# Shaping a minibinder for a Solobacterium NUDIX hydrolase

The target is a NUDIX family hydrolase from Solobacterium, or possibly one domain of it. Its binding site is mostly strands and loops, with aromatic side chains set among polar and charged ones.

Target sequence: MQYNHHVSVSGLIVNENDEVLLVKNAFRGWECPTGFVAEHESLQNALERIIFDETGVNVTILDLVGINKDLTFNNVNVDFICKYESGELVANGSSQEVKWVNKMDAKLMVKDALVHEMLQNMLYYRGKVGCWNFKKNPFEMIEKDVYPKI

Starting minibinder, 69 residues: MKKMTVEELVEYMKEQGVSKSGIFNFMMDVGQFTTADEIFDYLKKEFDLSDEAAKIIAEAAINIMEENQ

Backbone model:
């Protein structure tokens, strides 16, 4: 039994026009900025770094809204909602495009099943934190909860 | 062939020169594939890997997904 996990973070960035920031991945399509947390790096610092590196923008983190675990590859991902602060959009790294879109268009543009579930949770956040467990081959939601239960 | 854990697979990919973002994208993408041949083709397209390394990674990933570890 292995106990080692990778940790990732994802962010839904919202601007003053109530638009959200999506990045286009070559295989997954449109998604929120996401990536691994480095050793000795805080979750918040990782998210700010990943967002800046992928999109060129600076943000303030507002809410922690989800924790989800990949049971197949032992990755724990943490979802946040962020406020846009500054910066010009620049696509970098593995991201081919970066775009502000309205929330309804974002729902239609995101095609990957896991990414779609994560986006829905962040878009409709009402103060309850999602806690999800899923596996791959194929993607299957094994267990889906929200907290607090009350 | 020796079964690999997720940790051993990640370390092997690092040793073969795959970047940290490349490993993240692989882990996010690999679940859409059902055969080692599909994963091999993905790996050769996305990374600068030898045929041997790509085969080892593809077979390890399929075994991990089939065992749900």
């Amino acid at each position: 039994m292995q106990y080692n996990h990778h940790v990732s973070v994802s962010g839904l960035i919202v601007n003053e026009n109530d638009e959200v920031l999506l990045v286009k991945n070559a295989f997954r399509g449109w998604e929120c900025p996401t990536g691994f947390v480095a050793e000795h790096e805080s979750l918040q610092n990782a998210l700010e770094r990943i967002i800046f590196d992928e999109t060129g923008v600076n943000v303030t983190i507002l809410d922690l809204v989800g924790i989800n675990k990949d049971l197949t590859f032992n990755n724990v991902n943490v979802d946040f909602i962020c406020k846009y602060e500054s910066g010009e959009l620049v696509a970098n790294g593995s991201s081919q495009e970066v775009k502000w879109v309205n929330k309804m268009d974002a729902k239609l543009m995101v095609k990957d099943a896991l990414v779609h579930e994560m986006l829905q949770n962040m878009l409709y956040y009402r103060g309850k934190v999602g806690c999800w467990n899923f596996k791959k081959n194929p993607f299957e939601m094994i267990e889906k909860d929200v907290y607090p239960k009350i | 062939m020796k079964k690999m854990t997720v940790e051993e697979l990640v370390e092997y990919m690092k040793e073969q020169g795959v970047s940290k973002s490349g490993i993240f994208n692989f882990m996010m993408d690999v679940g859409q594939f059902t055969t080692a041949d599909e994963i091999f083709d993905y790996l050769k397209k996305e990374f600068d890997l030898s045929d041997e390394a790509a085969k080892i990674i593809a077979e390890a990933a399929i075994n991990i997904m089939e065992e749900n570890q």

The binder's second helix supplies much of the interface, meeting target Phe27, Arg28, Phe36 and Phe73. Its first and fourth helices also reach target Phe73, and its third reaches target Phe27. All structures and outcomes here are computed, and none has been checked by experiment.

## 1. Glutamine 32 to lysine

With lysine 32 in place, the target is predicted to be engaged better than by the starting design. On the second helix, glutamine only grazes target Phe27. Lysine lies against that ring and forms a salt bridge with target Asp112, so its long chain and positive tip probably both suit this spot. The replacement is carried forward.

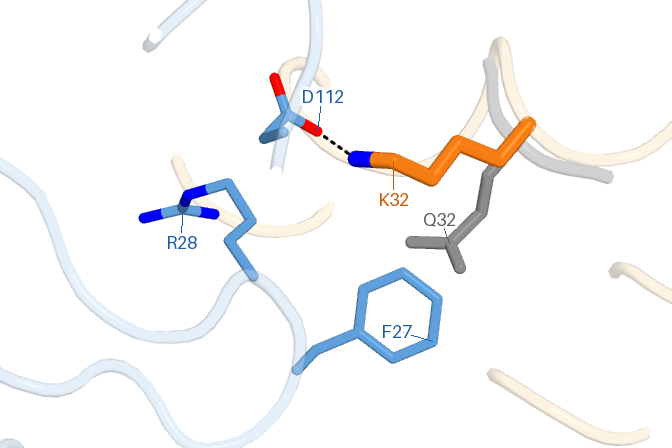
Glutamine 32 to lysine, with the old side chain gray, the new one orange, and target Phe27, Arg28 and Asp112 blue. Each close-up shows one of several predicted models, with close polar atoms joined by dashes; some don't hold up in repeat predictions, and the text doesn't count them.

## 2. Lysine 20 to serine

With serine 20, the binder is expected to hold the target more firmly. Both side chains, early in the second helix, scarcely reach target Phe36, so the contacts do not explain the gain. Ser20 joins the running best.

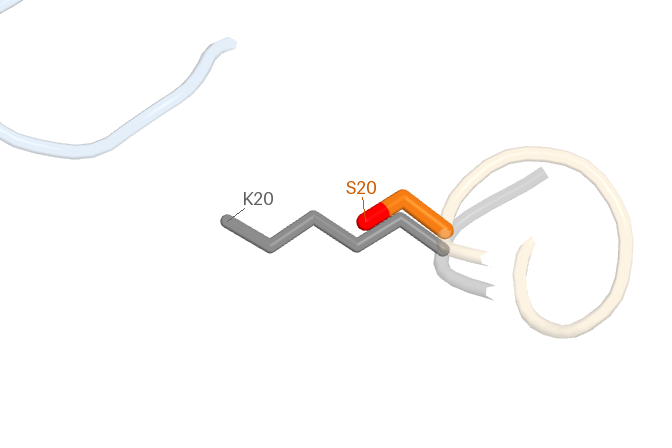
Lysine 20 to serine, with no target residue near enough to draw.

## 3. Methionine 27 to tyrosine, valine 30 to tryptophan, phenylalanine 33 to tyrosine

With these replacements introduced, predicted affinity falls sharply. Binder Tyr27 keeps target Phe36 and Phe73, adds target Asn75 and hydrogen bonds to target Asp70, while the backbone bond to target Lys136 shifts to binder Met28. Trp30 still meets target Phe73, but Tyr33 nearly loses target Phe27. Binder Met65 comes away from target Thr72 and Phe73, suggesting that the larger rings crowd out the fourth helix. None is kept.

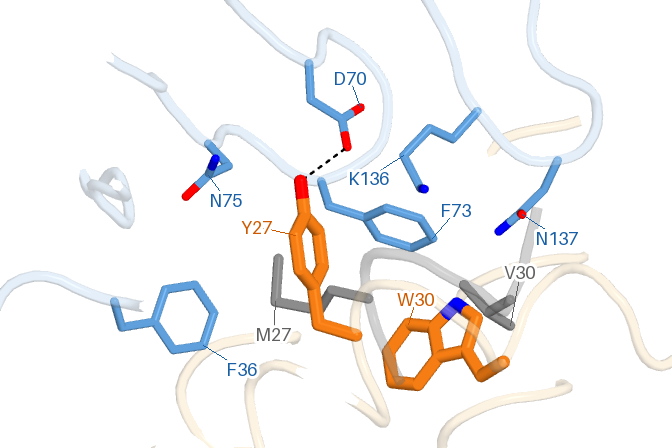
Methionine 27 to tyrosine and valine 30 to tryptophan, near target Phe36, Asp70, Phe73 and Asn75.

## 4. Valine 6 to leucine

The leucine 6 variant shows a loss in computed affinity. Either side chain rests against target Phe73 from the first helix, so the contacts offer no explanation. Valine's compact shape may simply fit better, and it stays.

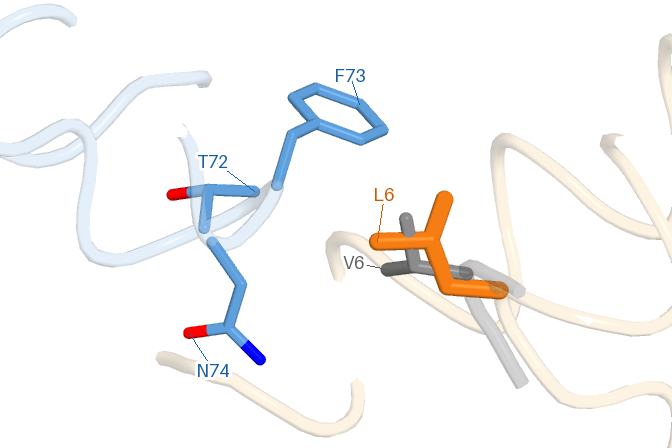
Valine 6 to leucine, beside target Thr72, Phe73 and Asn74.

## 5. Phenylalanine 33 to lysine

As a variant of the running best, lysine 33 is a weaker predicted binder. This loop residue trades contact with target Phe27 for a backbone hydrogen bond to target Asn137. Binder Asp29 and Lys32 also leave that ring, although binder Glu46 gains it. Phenylalanine may help organize this patch, and it is retained.

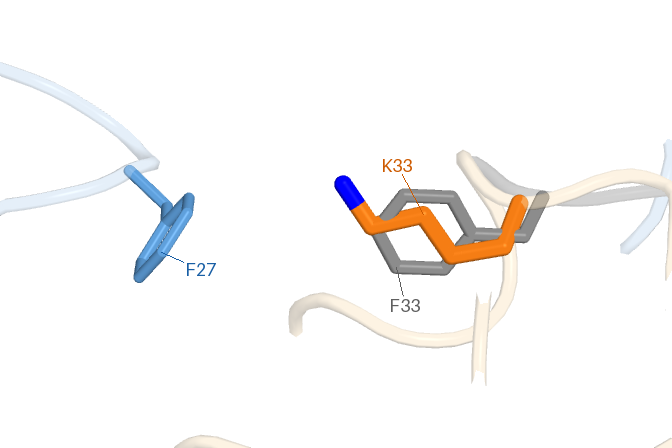
Phenylalanine 33 to lysine, with target Phe27.

## 6. Glutamate 7 to tyrosine

With tyrosine 7 in place, the modelled target is engaged about as well as by the running best. On the first helix, tyrosine keeps glutamate's packing against target Asn4 but loses the hydrogen bond, which therefore seems dispensable. Glu7 remains.

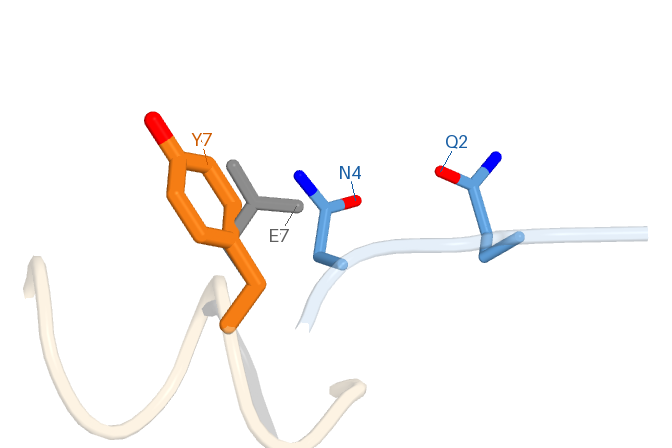
Glutamate 7 to tyrosine, near target Gln2 and Asn4.

## 7. Phenylalanine 24 to tryptophan

With tryptophan 24, the binder is predicted to hold the target less firmly. Both rings reach from the second helix onto target Ser8, Thr34, Gly35 and Phe36. The unchanged contacts leave the cause open, though the larger ring may sit less comfortably on these strands. Phe24 stays.

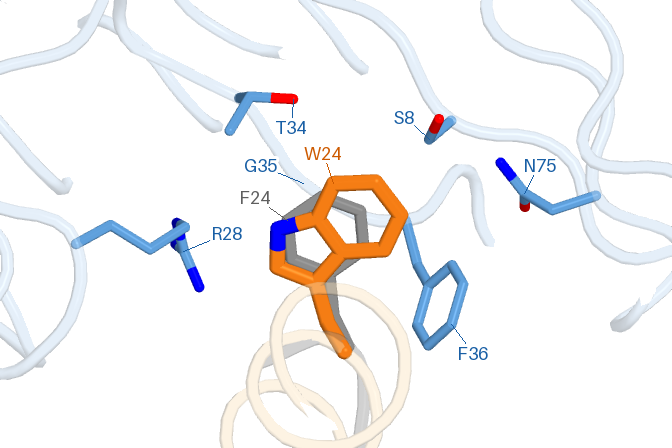
Phenylalanine 24 to tryptophan, with target Ser8, Thr34, Gly35 and Phe36.

## 8. Glutamate 7 to alanine, aspartate 29 to asparagine, tyrosine 42 to phenylalanine

Once these replacements are introduced, computed affinity drops steeply. In the running best, Glu7 hydrogen bonds to target Asn4, Asp29 pairs with target Arg28, and third-helix Tyr42 leans on target Phe27. Each replacement removes a charge or hydroxyl, but the variant cannot be placed reliably on the target, so the cause is unresolved. All are dropped.

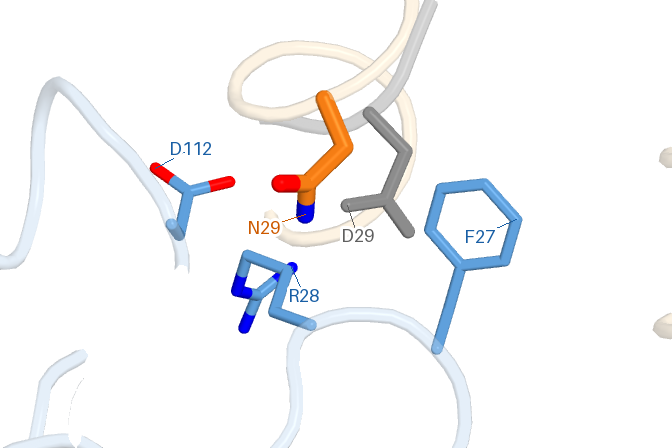
Aspartate 29 to asparagine, overlaid on the earlier design's pose, with target Phe27, Arg28 and Asp112.

## 9. Aspartate 29 to leucine, tyrosine 42 to tryptophan, methionine 65 to arginine

This variant registers a large loss in predicted affinity, and no dependable binding arrangement emerges. Besides altering two residues at target Phe27, it puts a charge where fourth-helix Met65 nestles against target Thr72, Phe73 and Asn137. Burying arginine there could be costly, but the trial does not isolate it. The running best is unchanged.

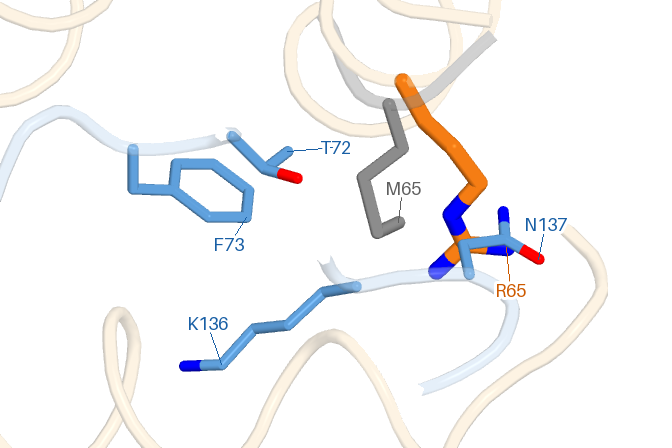
Methionine 65 to arginine, overlaid on the earlier design's pose, with target Thr72, Phe73, Lys136 and Asn137.

## 10. Valine 30 to asparagine, phenylalanine 33 to tyrosine, tyrosine 42 to leucine

This combination is predicted to be a far weaker binder than the running best. Where Val30 meets target Phe73, Asn30 instead hydrogen bonds to target Asp112 and Lys136 and touches target Leu114. Tyr33 exchanges target Phe27 for a backbone bond to target Asn137, while Leu42 keeps that ring. Binder Asp29 and Lys32 lose their salt bridges. The new partners suggest that the second helix has shifted to a poorer seat, and nothing carries forward.

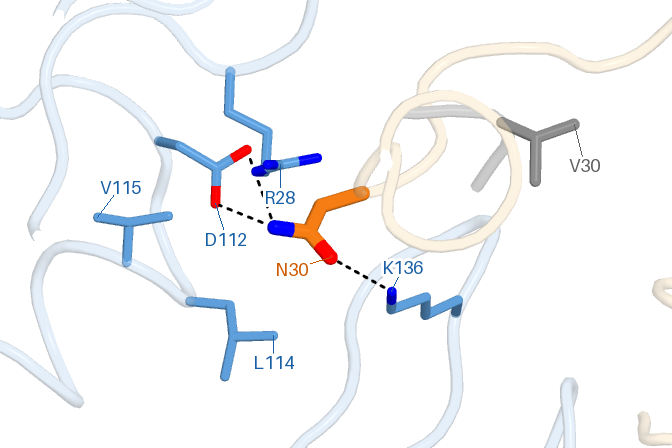
Valine 30 to asparagine, with the old binder overlaid on the new pose, near target Asp112, Leu114 and Lys136.

## 11. Isoleucine 23 to tyrosine, asparagine 25 to aspartate, tyrosine 42 to tryptophan

With these in place, predicted engagement of the target is better than for the running best. Binder Asn25 hydrogen bonds to the target's own Asn25 and Arg28, whereas Asp25 forms a salt bridge with that arginine. Tyr23 and Trp42 offer larger surfaces to their existing partners, target Phe36 and Phe27 respectively. Binder Met27 gains target Asn75, while binder Phe24 loses target Ser8 and binder Lys32 loses target Phe27. Charge pairing and aromatic packing could each contribute, and all three replacements are carried forward.

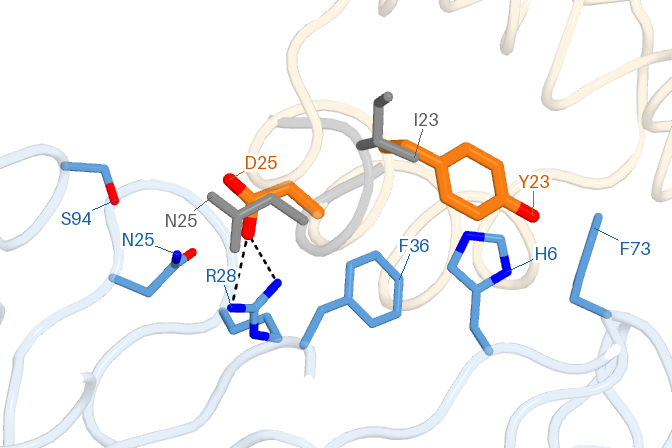
Asparagine 25 to aspartate and isoleucine 23 to tyrosine, with target Asn25, Arg28, Phe36 and Phe73.

## 12. Serine 20 to methionine, methionine 28 to aspartate, tryptophan 42 to isoleucine

With this set, the binder is expected to hold the target much less firmly. Binder Met28 normally lies along target Arg28, Trp42 meets target Phe27, and Ser20 is peripheral. Lost nonpolar surface at positions 28 and 42 is a plausible cause, but the variant's placement is too uncertain to tell. It is discarded.

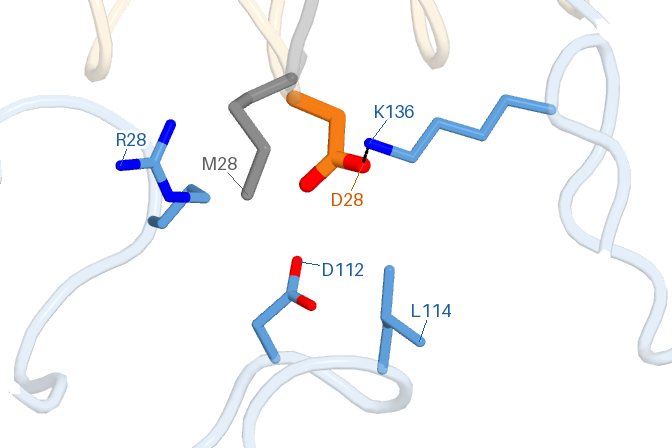
Methionine 28 to aspartate, with target Arg28, Asp112, Leu114 and Lys136.

## 13. Phenylalanine 26 to histidine

With histidine 26 introduced, modelled affinity falls a long way, leaving no trustworthy pose. Binder Phe26 only brushes target Phe73, so direct contact hardly explains this. Its ring may instead brace the second helix within the binder's core, where a more polar histidine would serve poorly. Phe26 is kept.

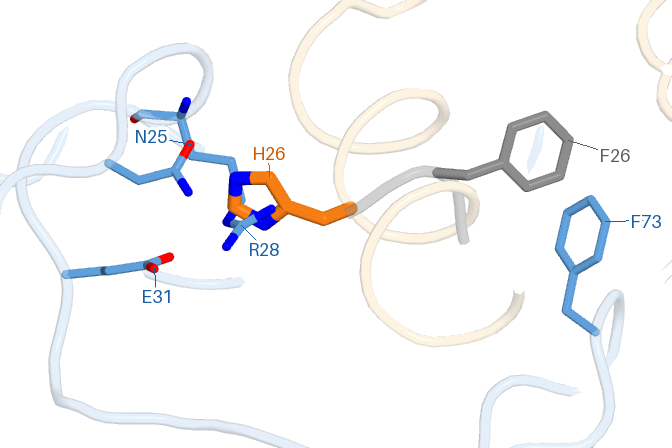
Phenylalanine 26 to histidine, overlaid on the earlier design's pose, with target Asn25, Arg28, Glu31 and Phe73.

## 14. Phenylalanine 24 to leucine, aspartate 29 to leucine, phenylalanine 33 to serine

Assessed against the target, this variant shows a large predicted loss in affinity. It removes the ring over target Thr34, Gly35 and Phe36, the charge paired with target Arg28, and a loop ring that now only skims target Asn137. The new contacts cannot be modelled with confidence, and no single replacement can be blamed. None is adopted.

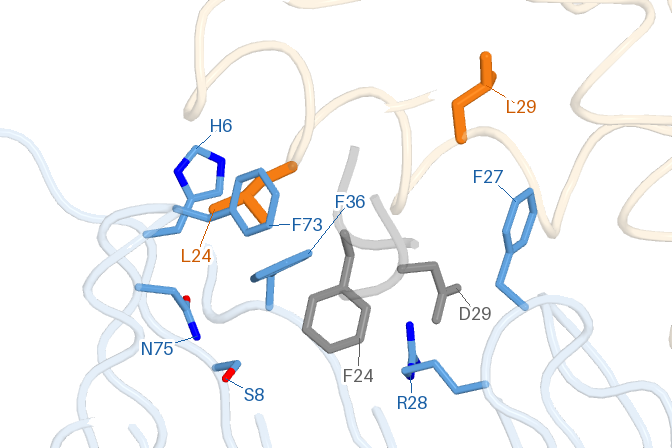
Phenylalanine 24 to leucine and aspartate 29 to leucine, with target Ser8, Phe27, Arg28 and Phe36.

## 15. Glutamate 7 to serine, tyrosine 23 to isoleucine, tryptophan 42 to tyrosine

Compared with the running best, this is a weaker computed binder. Ser7 hardly reaches target Asn4, while Ile23 and Tyr42, the starting residues, still meet target Phe36 and Phe27. Binder Phe24 regains target Ser8, and binder Lys32 regains target Phe27. The result hints that the larger aromatics help, but lost packing at position 7 could also account for it. The running best stands.

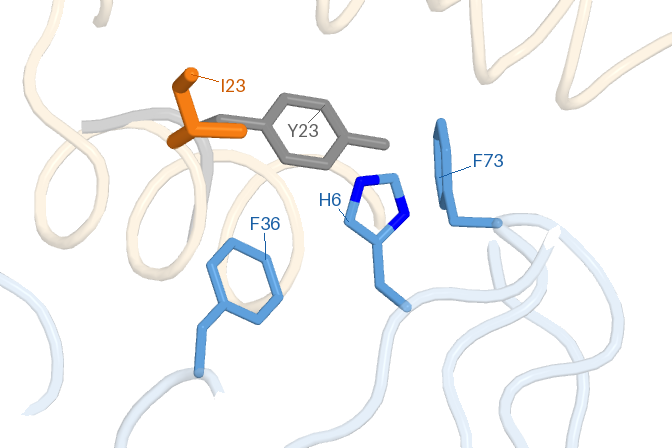
Tyrosine 23 to isoleucine, with target His6, Phe36 and Phe73.

## 16. Aspartate 29 to serine

With serine 29 in place, the target is predicted to be engaged about as well as by the running best. Aspartate touches target Phe27 and pairs with target Arg28, but sits near the like charge of target Asp112. Serine simply hydrogen bonds to that arginine. Binder Lys32 loses its salt bridge, while binder Phe24, Asp25 and Ile64 gain packing. That packing and reduced repulsion may offset the lost charge pairs. Asp29 stays.

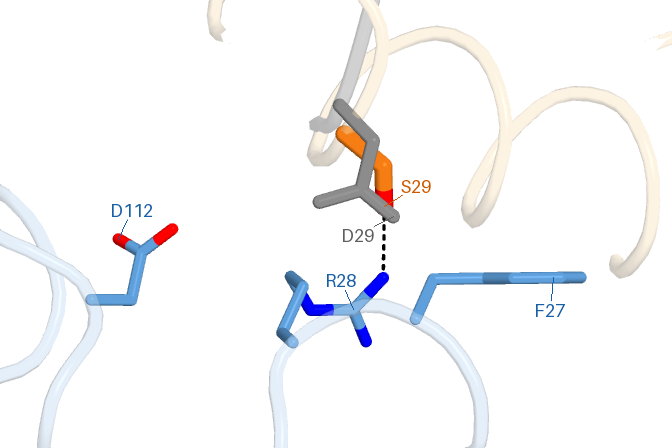
Aspartate 29 to serine, with target Phe27, Arg28 and Asp112.

## What this target wants from a binder

The overall best comes from trial 11. It carries Ser20, Tyr23, Asp25, Lys32 and Trp42, has a confidently modelled interface, and is predicted to bind far better than the start.

Final sequence: MKKMTVEELVEYMKEQGVSSSGYFDFMMDVGKFTTADEIFDWLKKEFDLSDEAAKIIAEAAINIMEENQ

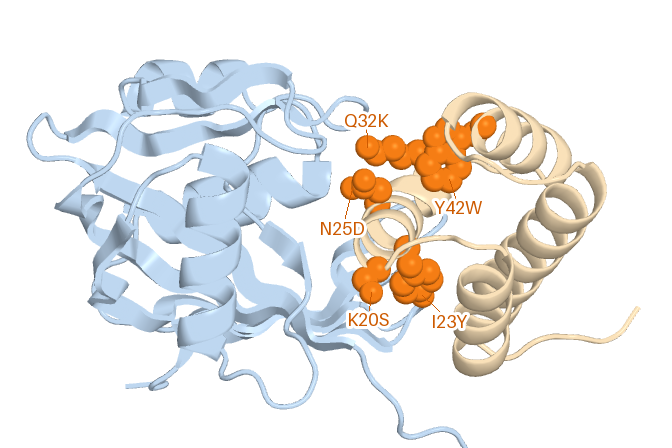
The final complex, with the target pale blue, the binder pale orange, and side chains that differ from the start as orange spheres.

The predictions favor nonpolar cover for the target's phenylalanines: binder Tyr23, Phe24 and Met27 at target Phe36; binder Val6, Met27, Val30, Ile64 and Met65 around target Phe73; and binder Trp42 at target Phe27. They also favor lysine at binder position 32 near target Asp112, serine at 20, and aspartate at 25 facing target Arg28, although the gains at 23, 25 and 42 are seen only together. Binder position 7 tolerates tyrosine, and 29 tolerates serine.

They argue against enlarging binder Val6 or Phe24, and against putting polar side chains in place of binder Phe26 or Phe33. Bulky rings at binder positions 27 and 30, a polar residue at 30, and charges at 28 or 65 also look risky, though that evidence comes only from combined replacements.